The binder, an antibody Fv, covered a surface of strands, loops and a short helical stretch on the branched-chain amino acid ABC transporter substrate-binding protein from Bacillota. Aromatic and aliphatic side chains lay there among several aspartates. Every structure and outcome below was computed, and none was measured.

Target sequence: MLANNVNDIMESFDFTDSIVTEVRWEENLLDLVVVVDYYWDVQDGRDDTRLLKIIFKNCVKADFQIGKELPLSNNEINKESLFTIVLFKEKTESEFNTGNQKHMELFTTDYSIPWLTVICSEVMLEEQ

Starting design: VH: EVTLKESGPALVKPTQTLTLTCTFSGFSESPELLQFGWIRQPPGKALEWLANILPTDKKYYNPSLKNRLTISKDTSKNQVVLTMTNMDPVDTATYYCARTRDRAFDVWGQGTMVTVSS VL: DIQMTQSPSSLSASVGDRVTITCLASEDIYGWLAWYQQKPGKAPKLLIYAASNLQSGVPSRFSGSGSGTDYTLTISSLQPEDFATYYCQQGYDYPYTFGGGTKVEIK

This is the structural model for those sequences.
């Protein structure tokens, strides 16, 4: 367990320039897991980067922005760099803020709005 | 139209502090989401990276410049500022600001030439 | 620091030629390699990012390839407007570093 709440994650980790590698559901579809290749491990002196799991606990909303046109072309499917994280943050003024809920936004390149919006009870961070 | 424009003094004396301002406009993204860097190029020589500033306000500097650099971003003014202390004639170069995206520089300013001499 | 060794330092070619420029990193950069074109008196212009992705608005005659430490920029049919200096840049680890440049001259 690297962190077990939003505040510790935001204070100790920076996901800018990390890459989203996988999204999956766990715990009977209650938890959303986003796996990232954590770029800043290199800056912290490690030999290579770890895969980290961002775990959104007890999701009530998960909203994704998928490309403007589907299905994707073969060229689009074969590109590897399009899920670079720009900013991962908590939105503190939200219509969904009911005290026990976290409104999380994940921005990636090519999107001026959040690529992923999650409303959940808590966020945890673990090594994959 | 996306633009970056560097401004600052064209001439600086040795030991003085250089302050360069990059004014950005026309990006579709909120200024909070933008990442920038500074790069310089001495006349007739290769490009040299100086600093980056991340959307989280985390800052990275070229260590070869011995802690002479400070970068900041003012989102209310649409500006990125680079300060470089203790200027020397070897620091004579064209200084560029650039938008960083996917660990590369996809939008560049026109550059500003800074000459360091007595 | 990751050193970027670019070759050749200069070349001359005719319009229509295939031109290849190489960039060698001192350690694995995992595909985080960009290519820039710079014309005299102008700012650099991004051509390729993440080794092989063509930047928007760049002609399709430009392509990038490579992995690990070895990367290549290819111009499939050289045009008169392609005479310029070309730079590679790694973005894997700070400090970001550039190659020494390749000057392309039209015969």
């Amino acid at each position: 367990m690297l962190a077990n709440n939003v505040n510790d994650i935001m204070e100790s980790f920076d996901f800018t320039d990390s890459i989203v590698t996988e999204v999956r559901w766990e715990e009977n579809l209650l938890d959303l897991v986003v796996v990232v290749d954590y770029y800043w491990d290199v800056q912290d002196g490690r030999d290579d980067t770890r895969l980290l799991k961002i775990i959104f606990k007890n999701c009530v909303k998960a909203d994704f922005q998928i490309g403007k046109e589907l299905p994707l072309s073969n060229n689009e499917i074969n590109k590897e760099s399009l899920f670079t994280i720009v900013l991962f943050k908590e939105k503190t003024e939200s219509e969904f803020n009911t005290g026990n809920q976290k409104h999380m936004e994940l921005f990636t390149t090519d999107y001026s709005i959040p690529w992923l919006t999650v409303i959940c009870s808590e966020v945890m961070l673990e090594e994959q | 139209e996306v633009t970056l424009k560097e401004s600052g003094p064209a001439l600086v004396k040795p030991t003085q502090t250089l302050t360069l301002t990059c004014t950005f406009s026309g990006f579709s993204e909120s200024p909070e989401l933008l990442q920038f860097g500074w790069i310089r190029q001495p006349p007739g020589k290769a490009l040299e990276w100086l600093a980056n500033i991340l959307p989280t306000d985390k800052k990275y500097y070229n260590p070869s410049l011995k802690n002479r650099l400070t970068i900041s971003k003012d989102t209310s003014k649409n500006q990125v500022v680079l300060t470089m202390t203790n200027m020397d004639p070897v620091d004579t170069a064209t200084y560029y600001c650039a938008r960083t995206r996917d660990r590369a520089f996809d939008v560049w300013g026109q550059g500003t030439m800074v000459t360091v001499s007595s | 620091d990751i050193q970027m060794t670019q070759s050749p330092s200069s070349l001359s070619a005719s319009v229509g030629d295939r031109v290849t420029i190489t960039c060698l990193a001192s350690e694995d950069i995992y595909g985080w390699l960009a290519w820039y074109q710079q014309k005299p008196g102008k700012a650099p212009k991004l051509l390729i990012y993440a080794a092989s992705n063509l930047q928007s608005g760049v002609p399709s005659r430009f392509s990038g390839s490579g992995s690990g430490t070895d990367y290549t920029l290819t111009i499939s049919s050289l045009q008169p407007e392609d005479f310029a200096t070309y730079y590679c840049q790694q973005g894997y680890d700070y400090p970001y570093t550039f190659g020494g440049g390749t000057k392309v001259e039209i015969k």

Numbering runs sequentially along each chain, with no antibody scheme applied. Binder residues are marked heavy-chain or light-chain, and the others belong to the target. Each step was compared with the parent, the best design up to that point.

## Step 1: light-chain Asp93Lys

Light-chain Asp93, in CDR-L3, lay against Val42 and hydrogen-bonded to Gln43 on the target's helix. With lysine in its place, the design ranked better and became the parent. The lysine kept the Val42 contact without the hydrogen bond, and light-chain Trp32 gained contact with Glu80. Removing a negative charge near an acidic target may have outweighed the lost bond.

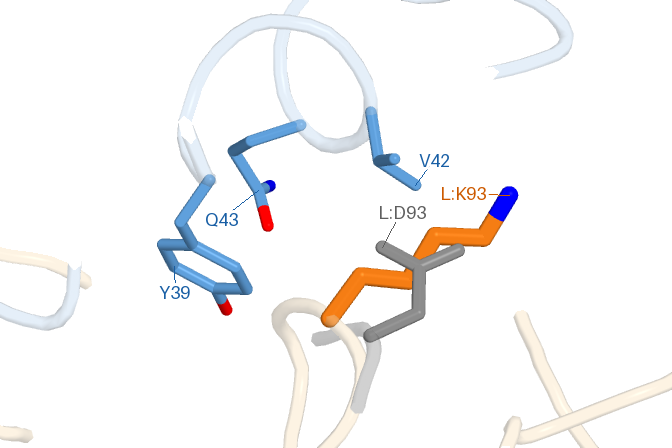
Light-chain Asp93Lys, with the old side chain in gray, the new one in orange, and target Tyr39, Val42 and Gln43 in blue. Throughout, dashed lines are the polar contacts of just the one model drawn; only those that persist from model to model count as bonds in the text.

## Step 2: heavy-chain Leu33Val

In CDR-H1, heavy-chain Leu33 rested on a hydrophobic patch formed by Val86, Leu87 and Phe107. Shortening it to valine was predicted to be neutral, and the parent stayed. Valine still reached Leu87 and Phe107 but missed Val86. New contacts elsewhere, including a hydrogen bond from heavy-chain Arg101 to the Thr109 backbone, may have compensated.

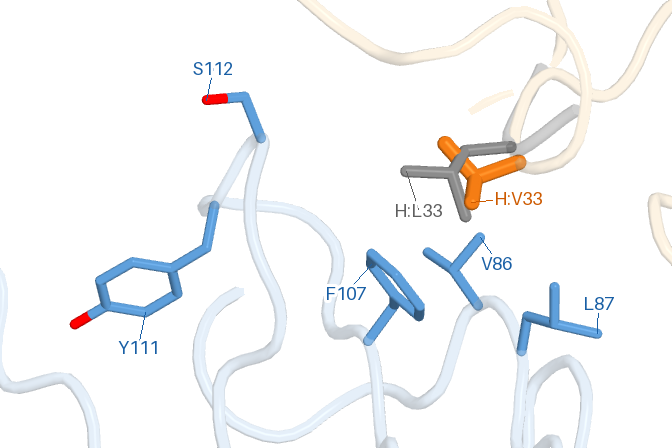
Heavy-chain Leu33Val with target Val86, Leu87 and Phe107.

## Step 3: heavy-chain Arg103Phe

Heavy-chain Arg103, in CDR-H3, hydrogen-bonded to the Asp17 backbone and lay against Asp17 and Tyr39. The calculation strongly disfavored phenylalanine here. The ring touched the same residues but could not supply the hydrogen bond. That bond, and a positive charge beside an aspartate, probably provided something that packing alone could not.

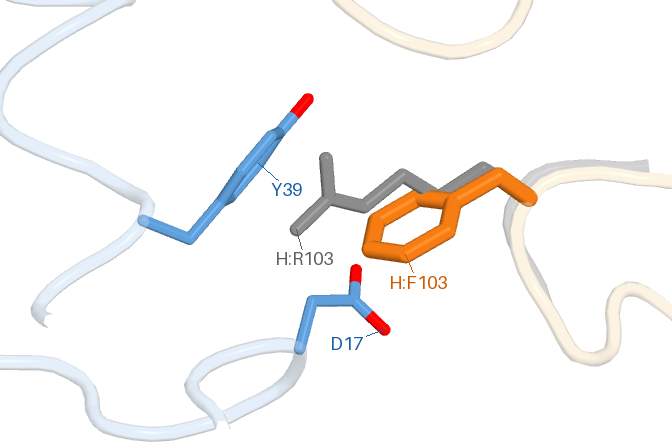
Heavy-chain Arg103Phe with target Asp17 and Tyr39.

## Step 4: heavy-chain Thr56His

Heavy-chain Thr56, in CDR-H2, sat against the loop residue Asp14 and hydrogen-bonded to it. The histidine variant ranked far worse and was dropped. Histidine contacted Leu87 instead of Asp14, suggesting that the short hydroxyl side chain met the aspartate at a distance the larger ring could not reproduce.

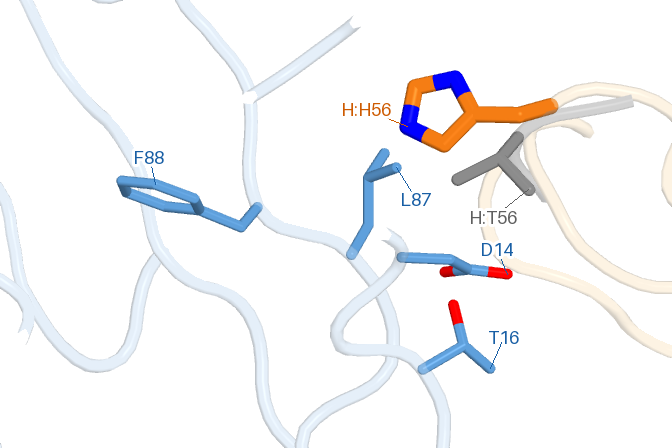
Heavy-chain Thr56His with target Asp14, Thr16, Leu87 and Phe88.

## Step 5: light-chain Tyr30Lys + Lys93His

Light-chain Tyr30, in CDR-L1, only grazed Asp47, while light-chain Lys93 rested on Val42. Together, the edits were predicted to boost binding, and both were carried forward.

Light-chain Lys30 formed a salt bridge with Asp48, and light-chain His93 kept the Val42 contact while hydrogen-bonding to its backbone. Among other shifts, heavy-chain Gln35 gained a hydrogen bond to Asp17, and light-chain Tyr92 lost its backbone bond to Tyr39. Pairing a lysine with the acidic loop was a plausible source of the gain, but neither edit was tried alone.

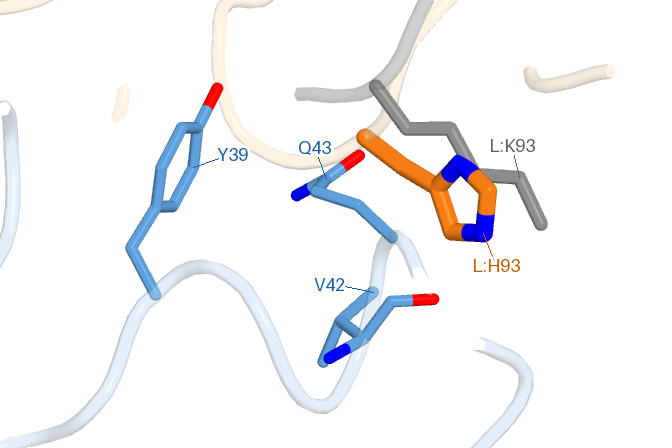
Light-chain Lys93His with target Tyr39, Val42 and Gln43.

## Step 6: heavy-chain Gln35Gly

This CDR-H1 edit removed the side chain of heavy-chain Gln35, which hydrogen-bonded to Asp17. The variant ranked about level with the parent and was not kept. Glycine made no lasting contact with the target, so the glutamine's bond appeared to contribute little. An interface hydrogen bond can do little more than replace one made with water.

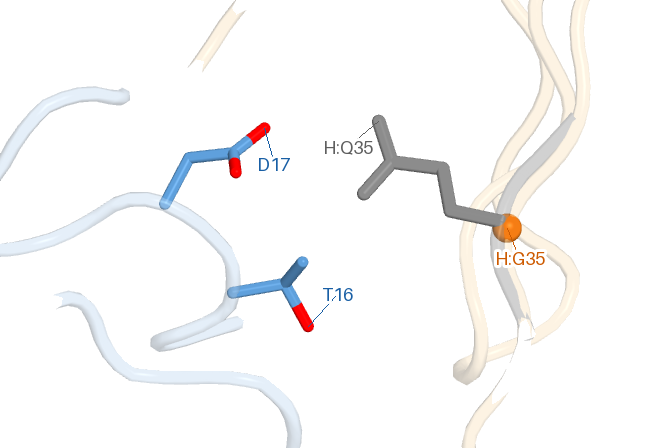
Heavy-chain Gln35Gly with target Thr16 and Asp17.

## Step 7: heavy-chain Pro55Trp + light-chain Tyr92Ile

Heavy-chain Pro55, in CDR-H2, nestled against Thr16, Val86 and Leu87. Light-chain Tyr92, in CDR-L3, touched Val42 and bonded through its backbone to Gln43. The pair of edits was expected to reduce affinity sharply. The variant could not be placed reliably on the target, leaving no new contacts to interpret. Tryptophan may have been too large for the proline's space, though the light-chain edit could also have contributed.

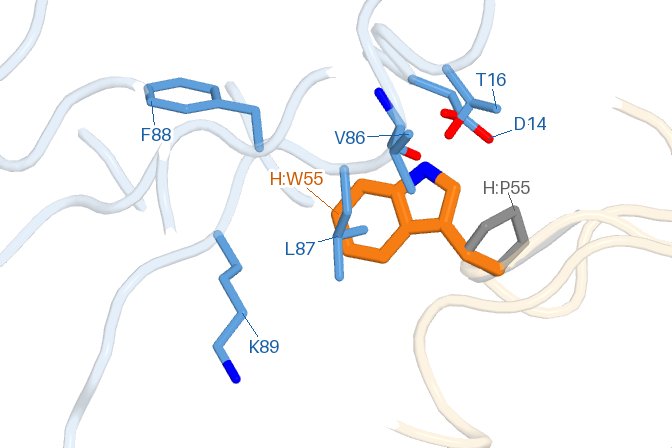
Heavy-chain Pro55Trp, laid onto the earlier design's pose, with target Thr16, Val86, Leu87 and their neighbors.

## Step 8: heavy-chain Pro55Ile

Heavy-chain Pro55, still against Thr16, Val86 and Leu87 in the parent, was next changed alone to isoleucine. This edit was predicted to be strongly deleterious, and the binding orientation was again uncertain. Hydrophobic character was apparently not enough. Proline's compact ring, or its restraint on the loop backbone, likely mattered.

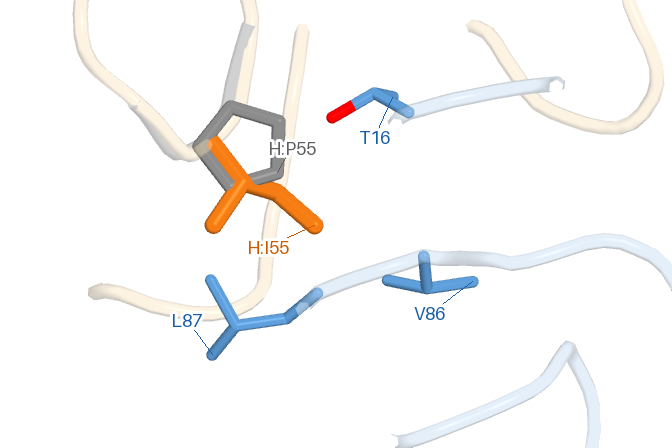
Heavy-chain Pro55Ile with target Thr16, Val86 and Leu87.

## Step 9: light-chain His93Val

Light-chain His93 lay on Val42 and hydrogen-bonded to its backbone. Valine left the ranking essentially unchanged, so histidine stayed. The valine touched Val42 and Gln43 without that bond, while contacts shifted elsewhere, including a gained salt bridge from heavy-chain Arg101 to Asp110. The histidine's bond therefore seemed dispensable, consistent with the idea that this position mainly benefited from losing aspartate.

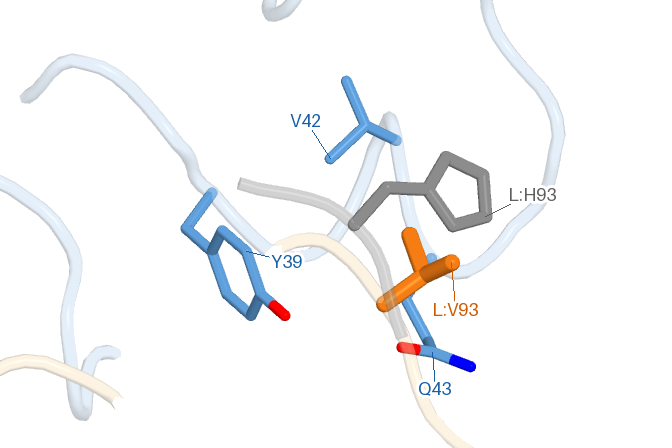
Light-chain His93Val with target Tyr39, Val42 and Gln43.

## Step 10: heavy-chain Lys58Arg

Heavy-chain Lys58, in CDR-H2, lay alongside Asp14. The calculation neither favored nor disfavored arginine, and lysine was retained. Arginine kept the contact and added a salt bridge to Asp14, while heavy-chain Asp102 lost its packing against Thr109. These changes may have cancelled, or the bridge may have gained little over a positive charge already nearby.

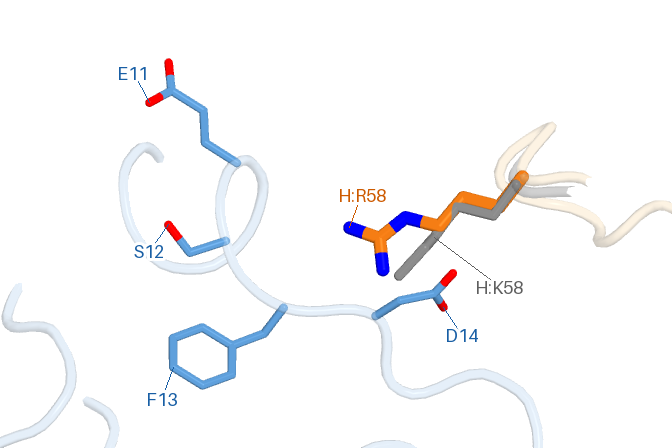
Heavy-chain Lys58Arg with target Glu11, Ser12, Phe13 and Asp14.

## Step 11: heavy-chain Tyr60Val

Heavy-chain Tyr60, in CDR-H2, leaned on Trp40 of the target's helix. Valine was favored by the calculation, and this variant became the parent. The smaller side chain still touched Trp40, and heavy-chain Lys58 now reached the tryptophan too. Removing the bulky ring may have let the neighboring side chains settle around the indole.

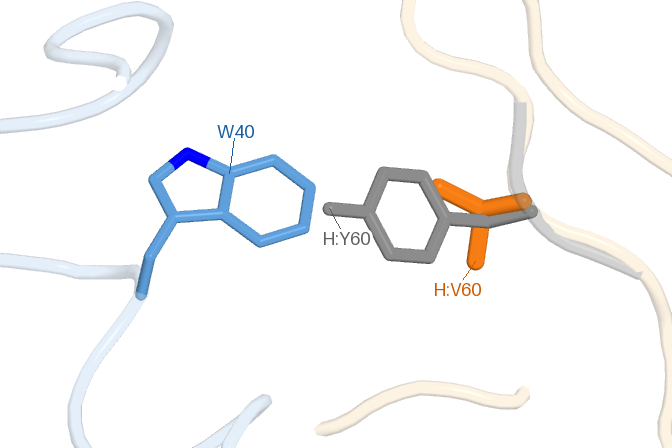
Heavy-chain Tyr60Val with target Trp40.

## Step 12: heavy-chain Pro55Asn + light-chain Tyr49Leu

In this parent, heavy-chain Pro55 contacted Val86 and Leu87, and light-chain Tyr49, a framework residue, touched Leu82. The combined variant ranked worse and was set aside.

Asparagine hydrogen-bonded to Thr16 and the Val86 backbone and still lay against Val86, but it lost Leu87. The new leucine kept the Leu82 contact. Among other changes, heavy-chain Lys58 and Arg103 lost their packing against Asp14 and Asp17, respectively. The added polar bonds may not have made up for proline's fit, although the effects of the two edits could not be separated.

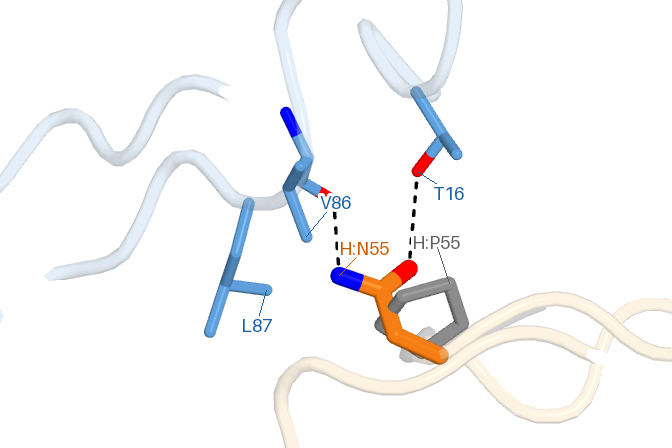
Heavy-chain Pro55Asn with target Thr16, Val86 and Leu87.

## Step 13: heavy-chain Pro55Tyr

Tyrosine replaced heavy-chain Pro55 where it met Val86 and Leu87. The edit was predicted to diminish binding greatly. No trustworthy arrangement of the complex emerged, so contacts could not explain the result. Taken with the other replacements, it suggested that this site suited a small, rigid residue.

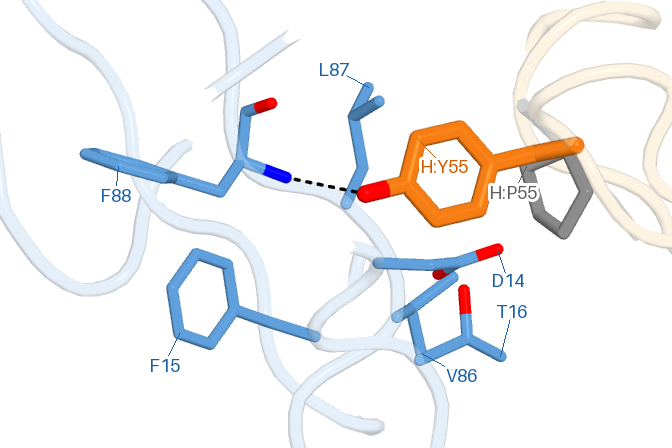
Heavy-chain Pro55Tyr with target Thr16, Val86, Leu87 and nearby residues.

## Step 14: heavy-chain Gln35Arg

Heavy-chain Gln35, hydrogen-bonded to Asp17, was exchanged for the longer, positively charged arginine. The variant ranked far worse than the parent. Arginine formed a salt bridge with Asp17, but heavy-chain Asp102 in CDR-H3 lost its hydrogen bonds to Thr84 and Thr109 and its contact with Leu82, engaging Ser81 instead. Since glycine had been tolerated here, the likely cost was the added bulk or charge disturbing CDR-H3, rather than the loss of glutamine.

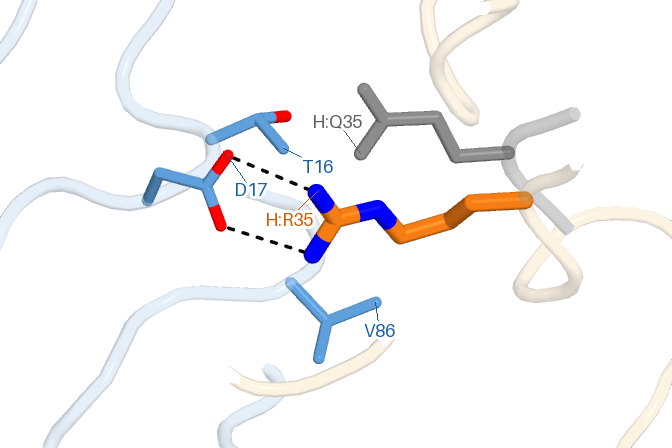
Heavy-chain Gln35Arg with target Thr16, Asp17 and Val86.

## Step 15: heavy-chain Leu54Val

Heavy-chain Leu54, in CDR-H2, touched Thr16 and Trp40. Valine was predicted to be neutral, and the parent was kept. It held both contacts, while light-chain His93 gained contact with Gln43 and light-chain Gly91 lost its backbone bond to Tyr39. A shorter aliphatic side chain seemed sufficient here.

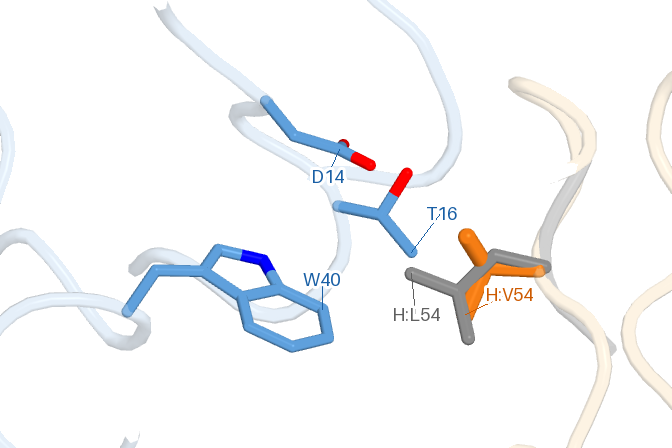
Heavy-chain Leu54Val with target Asp14, Thr16 and Trp40.

## The best design

The variant from step 11 was the best overall and ranked far better than the starting design, with a confidently predicted interface. Relative to the start, it carried heavy-chain Tyr60Val + light-chain Tyr30Lys + light-chain Asp93His.

Final sequence: VH: EVTLKESGPALVKPTQTLTLTCTFSGFSESPELLQFGWIRQPPGKALEWLANILPTDKKVYNPSLKNRLTISKDTSKNQVVLTMTNMDPVDTATYYCARTRDRAFDVWGQGTMVTVSS VL: DIQMTQSPSSLSASVGDRVTITCLASEDIKGWLAWYQQKPGKAPKLLIYAASNLQSGVPSRFSGSGSGTDYTLTISSLQPEDFATYYCQQGYHYPYTFGGGTKVEIK

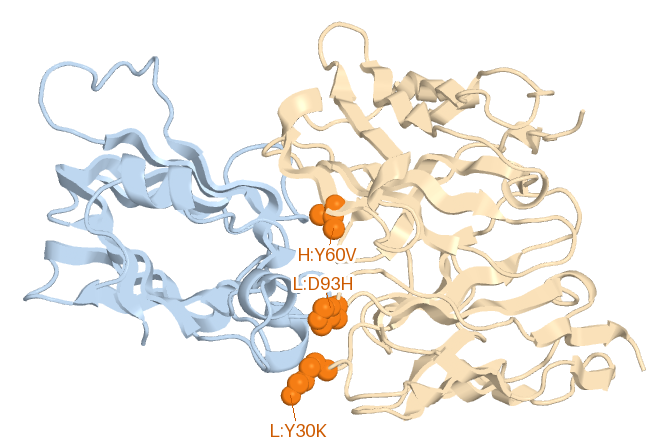
The whole final complex, with the target in pale blue, the binder in pale orange, and side chains that differ from the start as orange spheres.

## What this target wants

The predictions most clearly favored keeping heavy-chain Pro55 as a compact, rigid residue against Val86 and Leu87, heavy-chain Thr56 as a small hydrogen-bond partner for Asp14, and heavy-chain Arg103 as a positively charged donor to the Asp17 backbone. The bonds from heavy-chain Asp102 to Thr84 and Thr109 also appeared important, though that residue was never edited.

Hydrophobic patches were served by modest aliphatic side chains: leucine or valine at heavy-chain positions 33 and 54, and valine over tyrosine at heavy-chain position 60, beside Trp40. Near the helix and the acidic loop after it, the calculation favored a nonacidic residue at light-chain position 93 and, as part of a paired edit, lysine at light-chain position 30 facing Asp48.

The predictions argued against replacing heavy-chain Pro55, putting the tested aromatic rings at heavy-chain positions 56 and 103, or introducing arginine at heavy-chain position 35. They favored preserving the existing fit of CDR-H2 and CDR-H3 over adding a salt bridge or hydrogen bond at its expense.